Q: The target is an S-adenosylmethionine tRNA ribosyltransferase from Alphaproteobacteria, possibly just one domain: MSPGRADIRAALLALAARRGPGKTFCPSEVARGLAADWRALMPEIRAEAARLQAEGHLQGFQRGRPVDPATARGPIRLGLPRG

The starting binder is a nanobody, numbered sequentially along its chain: QVQLVESGGGLVQPGGSLRLSCAASGFSPDEYALYNLGWFRQAPGQGLEAVAAINVLIGRTYYADSVKGRFTISRDNSKNTLYLQMNSLRAEDTAVYYCAAKFGFWGGGGGGVQYWGQGTLVTVSS

Predicted complex (target, then binder):
């Protein structure tokens, strides 16, 4: 019923791939697709985004600059790593 | 313009099968990936009941308890077409079936649905 860590991971990777290199998305887009109470899911979304970043599969951005999704304050964007 | 167009409804005997289709068009690609697509139904004199849905992005499915094991939702990955295979039909499955696109959890009486189809009638009767 509720989304698990695997659902969050799959959704982050799938959305990043759909958007493609050079494009970003808001973590809330993933949360809204997975849960009615999407705000409650946001901390787990950001934690999983940080794990994916450490693995080299995703990257957080704030004001166009790389940030750590787990610790950055305020709104962030996510996307494929810039290479 | 976003459109959802259902087909496949009709008259069937109890224990029979029908397959409903929903052709989706007009979505922007970025918006489409964020939806759950699925089916609600409304029997005569009743409210809307969530039946089944699939999350476009990750393929996670939902089924109402009343249809689990009898109905199967699927999507053609190469087309914007959603299917509902309905087996072991019962008289209480008689309803108008609506294709719908919705963010978030698929449940309740249709709150939060962004787009509706016009509906297709399924009648299960001897």
């Amino acid at each position: 019923m509720s989304p698990g860590r695997a659902d969050i991971r799959a959704a982050l990777l799938a959305l990043a791939a759909r958007r493609g290199p050079g494009k970003t998305f808001c973590p809330s887009e993933v949360a809204r697709g997975l849960a009615a109470d999407w705000r409650a899911l946001m901390p787990e979304i950001r934690a999983e985004a940080a794990r994916l970043q450490a693995e080299g599969h995703l990257q957080g951005f704030q004001r166009g600059r790389p940030v750590d999704p787990a610790t950055a304050r305020g709104p962030i964007r996510l996307g494929l790593p810039r290479g | 313009q976003v459109q959802l167009v259902e087909s496949g409804g009709g008259l069937v005997q109890p224990g029979g099968s029908l397959r409903l289709s929903c052709a989706a068009s007009g979505f922007s690609p970025d918006e489409y990936a964020l939806y759950n697509l699925g089916w609600f139904r409304q029997a005569p004199g009743q409210g809307l009941e969530a039946v089944a849905a699939i999350n476009v992005l990750i393929g996670r499915t939902y089924y109402a308890d009343s249809v689990k094991g009898r109905f199967t939702i699927s999507r053609d990955n190469s087309k914007n077409t959603l299917y509902l295979q309905m087996n072991s039909l019962r008289a209480e499955d008689t309803a108008v079936y609506y294709c719908a696109a919705k963010f978030g959890f698929w449940g309740g009486g249709g709150g939060g649905v962004q787009y509706w189809g016009q509906g297709t009638l399924v009648t299960v009767s001897s």

Where is the site?

A: It covers helical target residues from D7 to R19 and from E29 to L34, plus the N-terminus and loop residues A35 and A36. All structures and outcomes here are computed predictions, untested by experiment.

Q: What is the verdict on the binder mutations W106→L + G109→N + Q114→D?

A: Strongly beneficial, by prediction, so this mutant becomes the working design. None of these CDR3 positions holds a steady target contact before or after, so the contacts neither explain the gain nor single out a mutation.

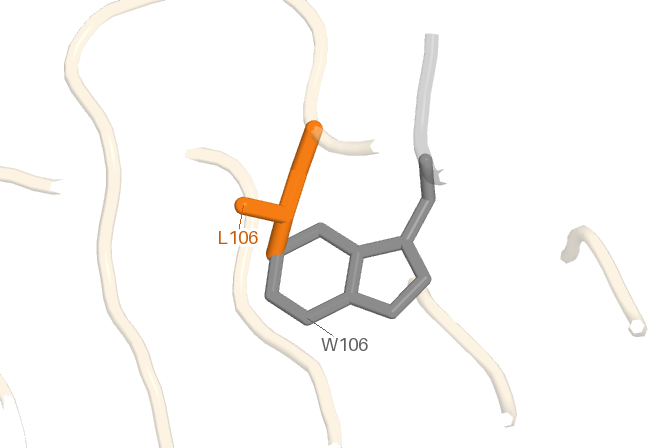
W106→L is shown with the old side chain gray and the new one orange; target residues, blue in other close-ups, are too distant to appear. Each close-up shows one of several predicted models, with close polar atoms joined by dashes; only those that persist from model to model count as bonds in the text.

Q: Imagine the working design with only Y35→L + G111→D added. How does its affinity compare?

A: Predicted affinity is higher, and both mutations are kept. Position 35 in CDR1 and position 111 in CDR3 make no lasting target contact in either form, so any effect is presumably indirect.

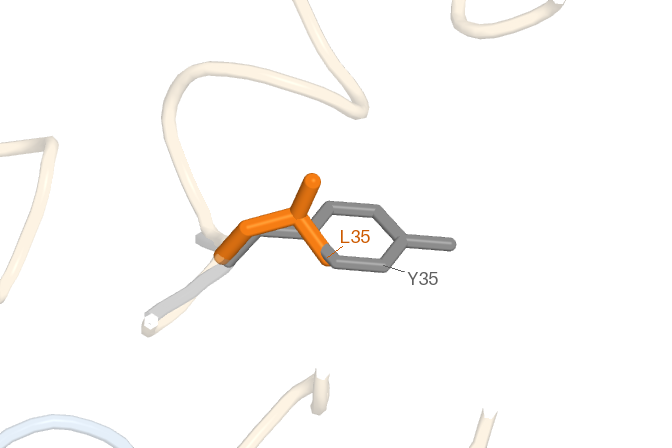
Y35→L is shown with no target residue in range.

Q: What does N36→V do to the interaction?

A: It loosens the modelled interaction greatly and is dropped. In CDR1, N36 hydrogen-bonds to the backbone of target G33. Valine's side chain cannot do that, which may be why the mutant has no reliable placement.

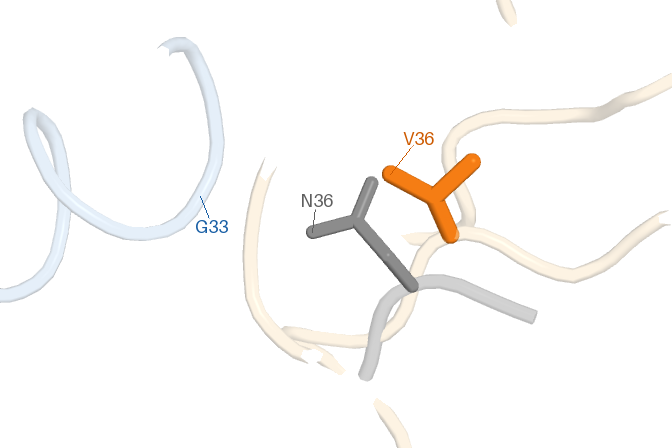
N36→V is shown beside target G33.

Q: Which direction does binding move with N55→R + L106→W + D111→G?

A: Steeply downward in the prediction, so the working design stands. N55 in CDR2 also bonds to the target G33 backbone, and arginine may be too long for that spot. But the mutant's position is uncertain, and it also undoes two earlier CDR3 mutations, so blame cannot be assigned.

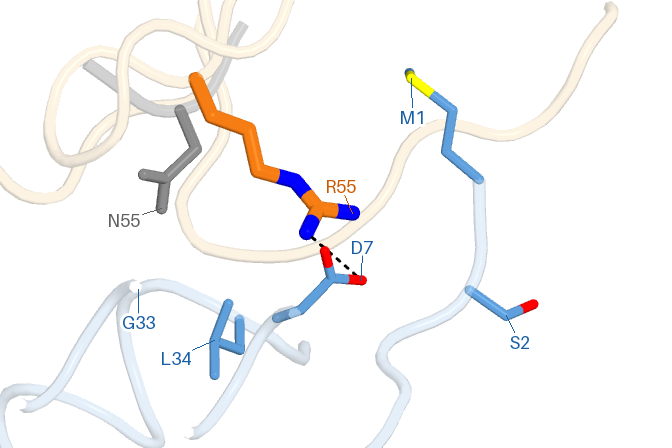
N55→R is shown with target M1, S2, D7, G33 and L34.

Q: Does I58→W raise, lower or preserve binding?

A: It lowers predicted binding sharply and is discarded. I58 in CDR2 nestles against target D7, A10, A11 and L34. No convincing complex emerges with tryptophan, whose ring is probably too bulky to fit so close to the helices.

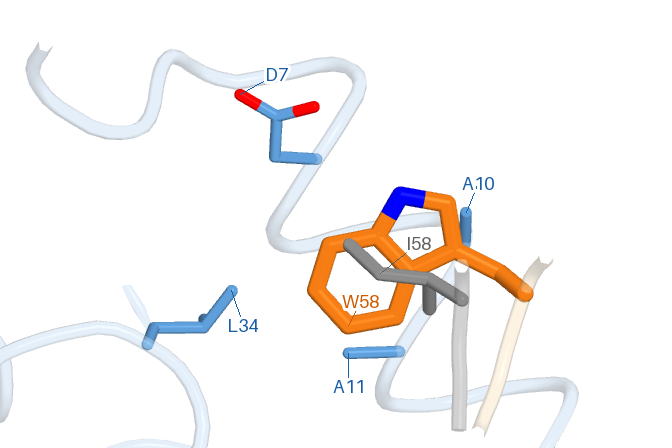
I58→W is shown among target D7, A10, A11 and L34.

Q: What is the verdict on R60→H?

A: Highly detrimental, as modelled, so R60 stays. This CDR2 arginine bonds to the backbone of target M1 and S2, rests against P3 and D7, and forms a salt bridge with D7. Histidine, shorter and mostly uncharged, likely cannot replace those contacts, and the mutant's placement is unresolved.

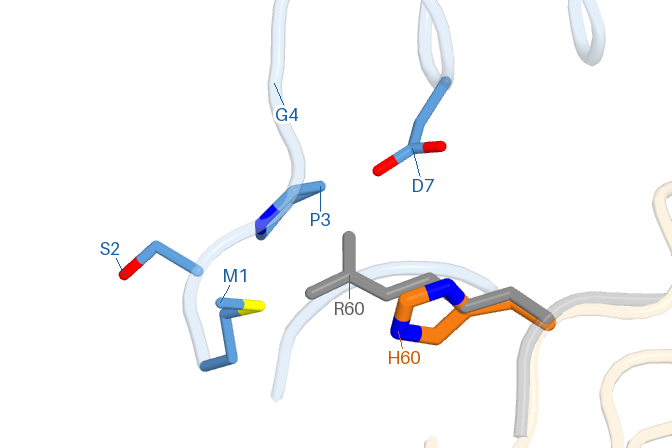
R60→H is shown with target M1, S2, P3, G4 and D7.

Q: Suppose the only difference is F103→R. How does affinity compare?

A: Expected affinity is roughly unchanged, and F103 stays. This CDR3 phenylalanine has no steady target contact. Arginine gains a salt bridge to target E29 but approaches the like-charged R19, while binder L34 and L57 lose their packing on target L15. The gain and costs may cancel.

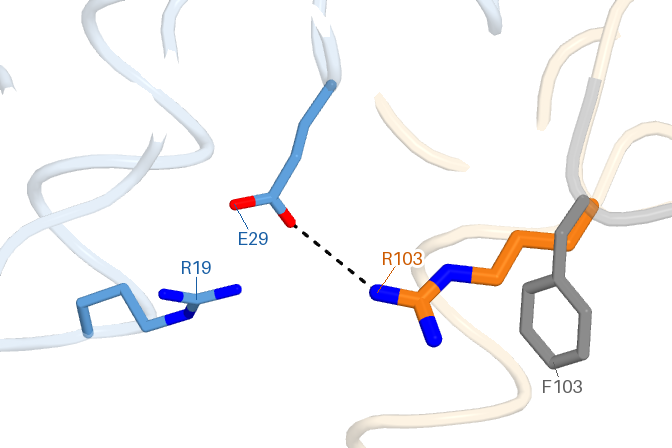
F103→R is shown with target R19 and E29.

Q: What does D30→E + F105→M do to the interaction?

A: It is predicted to loosen it greatly, and neither is kept. Position 30 in CDR1 only grazes target R18 either way. In CDR3, F105 lies against target L34, A35 and A36; methionine keeps the backbone hydrogen bond with target R32 but packs only against A35. Binder R60 also loses target M1 and P3. Losing the broad ring is a plausible cause, though it is not isolated.

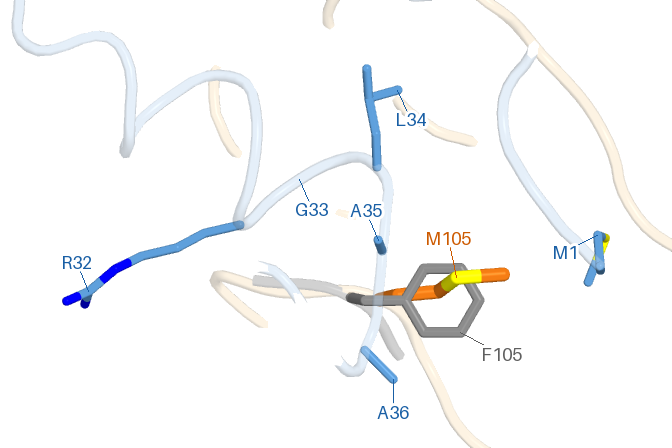
F105→M is shown with target M1 and R32 through A36.

Q: Which way does binding move with G107→T?

A: Upward, by prediction, and T107 joins the working design. Glycine has no steady contact here in CDR3, while threonine just brushes target A36. Meanwhile binder I58 loses target L34, and R60 loses its bonds to target M1 and S2, so the contacts do not readily explain the gain.

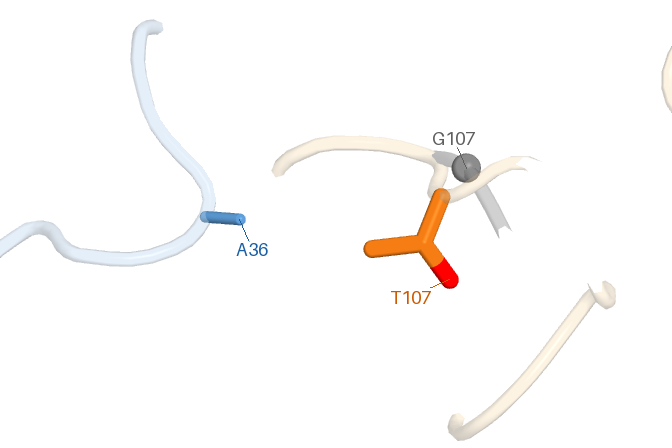
G107→T is shown near target A36.

Q: Does N55→S + T107→N + D114→N raise, lower or preserve binding?

A: It lowers computed binding greatly and is set aside. S55 loses the bond to target G33, perhaps because serine is too short. N107 gives up the light touch on target A36, and position 114 stays out of contact. A backbone bond from binder P29 to target R18, which arrives with Y35→L + G111→D, also disappears. Any of these losses could contribute.

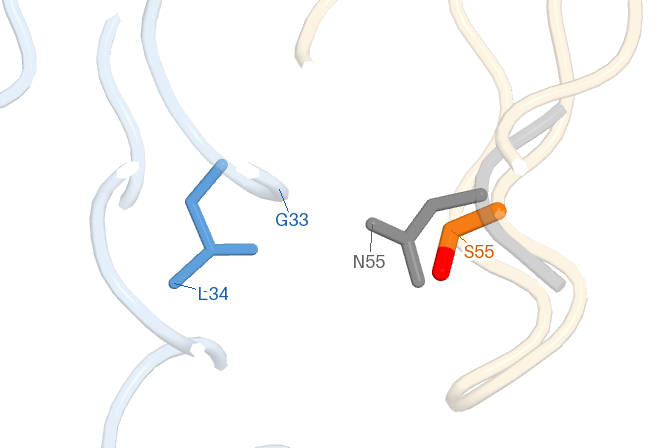
N55→S is shown with target G33 and L34.

Q: What is the verdict on L34→W + L57→D + F105→N?

A: Severely detrimental in the model, and none is adopted. Binder L34 in CDR1 touches target L15, L57 in CDR2 covers target A11, A14 and L15, and F105 covers target L34 through A36. Extra bulk, charge and polarity probably suit these nonpolar surfaces poorly, and no dependable binding mode remains.

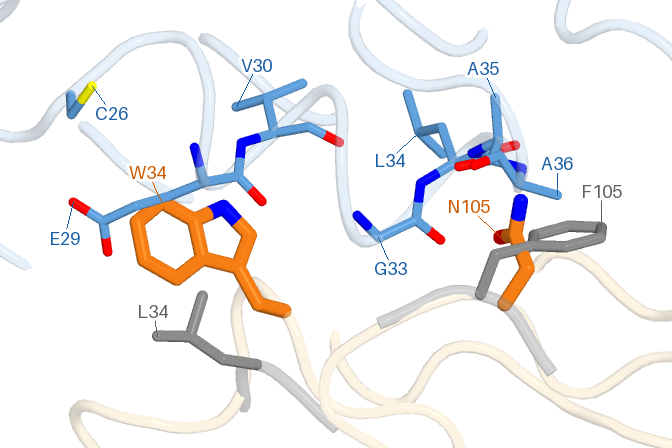
L34→W + F105→N is overlaid on the earlier design's pose, with target C26, E29, V30 and G33 through A36.

Q: Imagine changing only I58→D + R60→K. How does affinity compare?

A: Predicted affinity is far lower, so I58 and R60 remain. Aspartate would put a negative charge where isoleucine packs beside target D7. Lysine stays positive but lacks arginine's flat, forked group for pairing with that acid. Either could hurt, though the mutant's own contacts are uncertain.

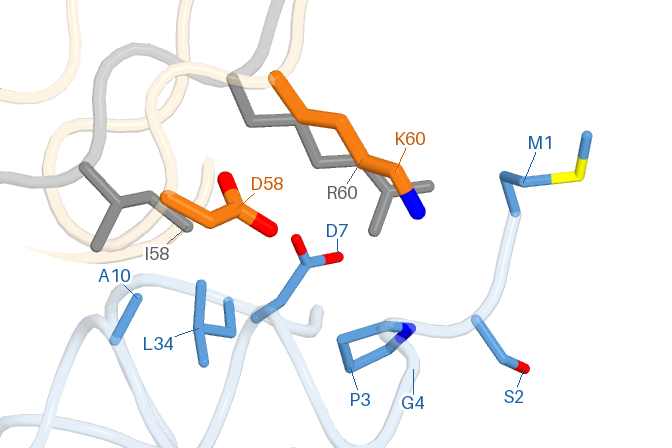
I58→D + R60→K is overlaid on the earlier design's pose, with target M1 through G4, D7, A10 and L34.

Q: What does F103→R do to the interaction now that T107 is present?

A: Nothing notable; the predicted interaction holds, and F103 again stays. Arginine reaches target E29 where phenylalanine has no steady partner, but repulsion from target R19 may offset that salt bridge. This time no packing is lost elsewhere.

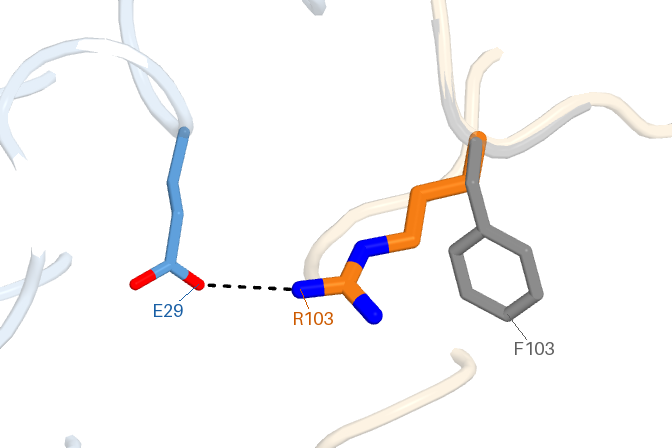
F103→R is shown beside target E29.

Q: Which direction does binding move with L57→D + F105→T?

A: Far downward, as computed, and both are rejected. Aspartate would bring charge against target A11, A14 and L15, while threonine offers target L34 through A36 much less surface than a ring. The mutant cannot be placed with confidence, and the two effects cannot be separated.

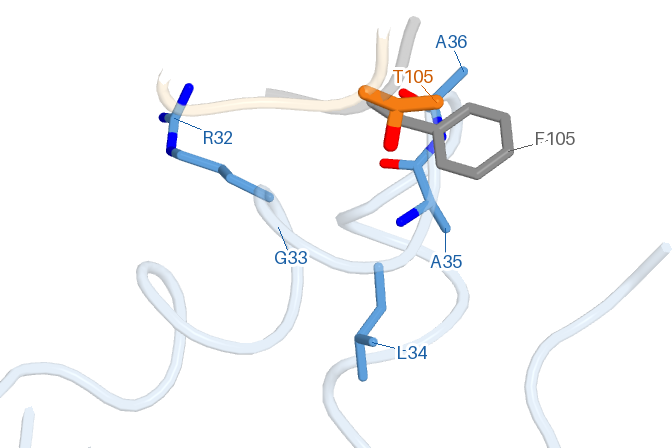
F105→T is shown with target R32 through A36.

Q: Does D30→S + L57→W + Y62→E raise, lower or preserve binding?

A: It lowers modelled binding drastically, so none is kept. In the working design, D30 now forms a salt bridge with target R18, which serine cannot make. Tryptophan may crowd the helix that L57 fits against, and glutamate adds charge where Y62 in CDR2 skims target L34. Without a trustworthy mutant structure, these remain inferences.

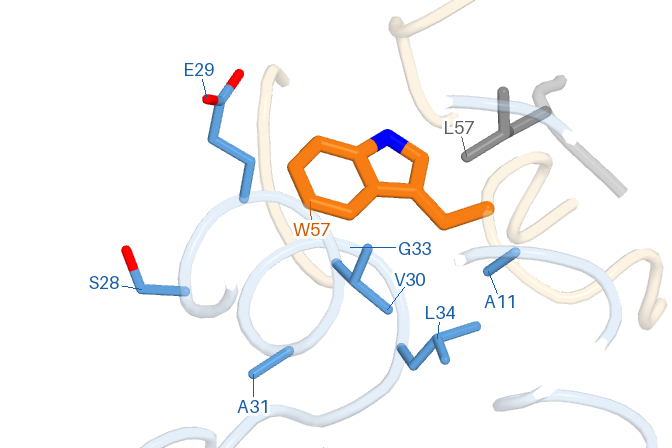
L57→W is overlaid on the earlier design's pose, with target residues including A11, E29, G33 and L34.

Q: What is the verdict on L34→R + R60→Y + F105→M?

A: Very detrimental, by prediction, leaving the working design unchanged. The mutations put charge where binder L34 meets target L15, remove the positive partner of target D7, and take away the ring at 105. Each could matter, and the mutant finds no clear fit.

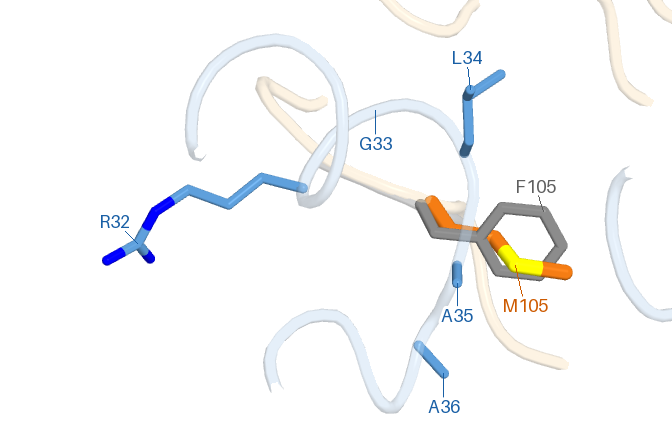
F105→M is overlaid on the earlier design's pose, with target R32 through A36.

Q: Picture the working design with just K102→N. How does affinity compare?

A: Expected affinity is lower, so K102 stays. Neither side chain steadily touches the target from this CDR3 position, which leaves the decline unexplained.

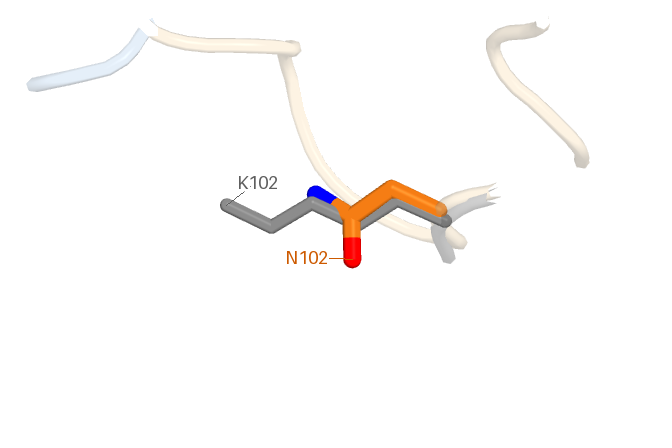
K102→N is shown with no target residue close enough to draw.

Q: What does P29→Q do to the interaction?

A: Very little; the modelled interaction holds, and P29 is retained. Both residues hydrogen-bond to target R18 through the CDR1 backbone, which probably explains why the side chain can change.

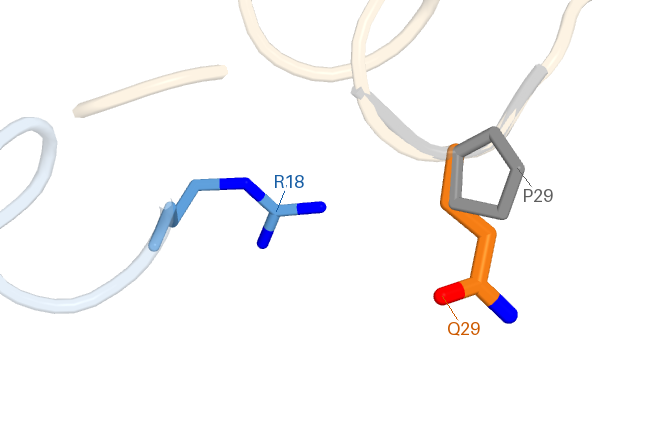
P29→Q is shown beside target R18.

Q: Which way does binding move with S28→D + A33→P + D111→G?

A: Downward in the prediction, and none is carried forward. Positions 28 and 111 have no steady target contact either way. In CDR1, proline leans on target R18 as A33 does, but the P29 backbone bond to R18 is lost, while binder I58 regains target L34. Proline may reshape the loop, though the other mutations could also be responsible.

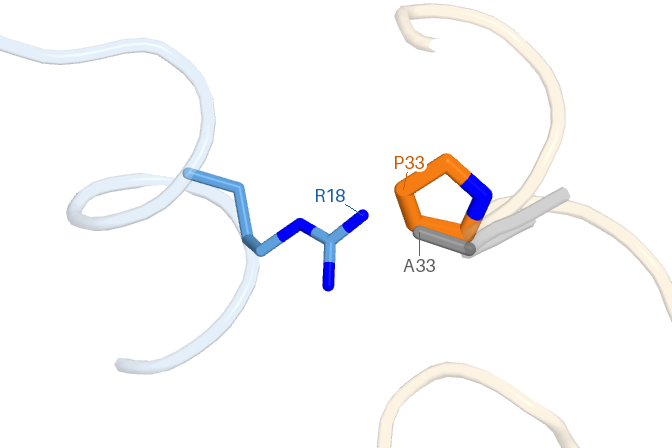
A33→P is shown against target R18.

Q: Which design comes out best overall?

A: The one carrying Y35→L + W106→L + G107→T + G109→N + G111→D + Q114→D. Its predicted binding is far better than the starting design's, and its interface is modelled with confidence.

Its sequence is: QVQLVESGGGLVQPGGSLRLSCAASGFSPDEYALLNLGWFRQAPGQGLEAVAAINVLIGRTYYADSVKGRFTISRDNSKNTLYLQMNSLRAEDTAVYYCAAKFGFLTGNGDGVDYWGQGTLVTVSS

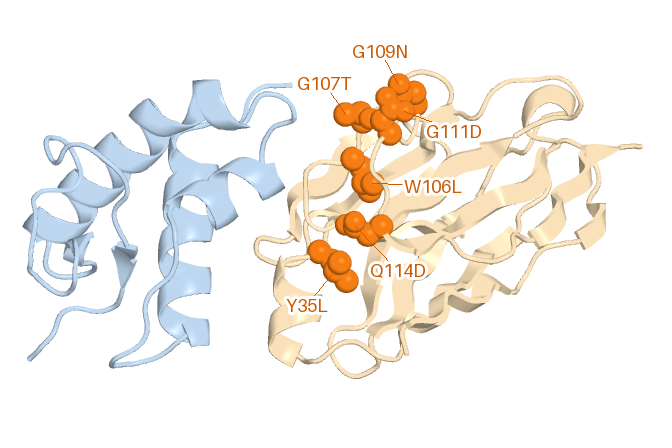
The final complex is shown with the target pale blue, the binder pale orange, and side chains that differ from the start as orange spheres.

Q: So what does this target want from a binder?

A: The predictions favor medium-sized hydrophobic side chains at binder L34, L57 and I58 against the target helix bearing A10, A11, A14 and L15, and an aromatic F105 over target L34 through A36. They favor asparagines at 36 and 55 for the target G33 backbone, arginine at 60 for target D7, and a CDR1 that meets target R18 through an acidic D30, a small A33 and the backbone at 29. Single mutations support N36, I58 and R60; the case for the others rests on contacts and combined mutants.

They disfavor tryptophan at 58, valine at 36, histidine at 60 and asparagine at 102, along with combinations that bring charge or bulk to the hydrophobic contacts or remove the F105 ring. A salt bridge to target E29 beside R19 brings no net benefit. The predicted gains come from positions with little or no direct contact, mostly in CDR3, while the main contacting side chains stay unchanged.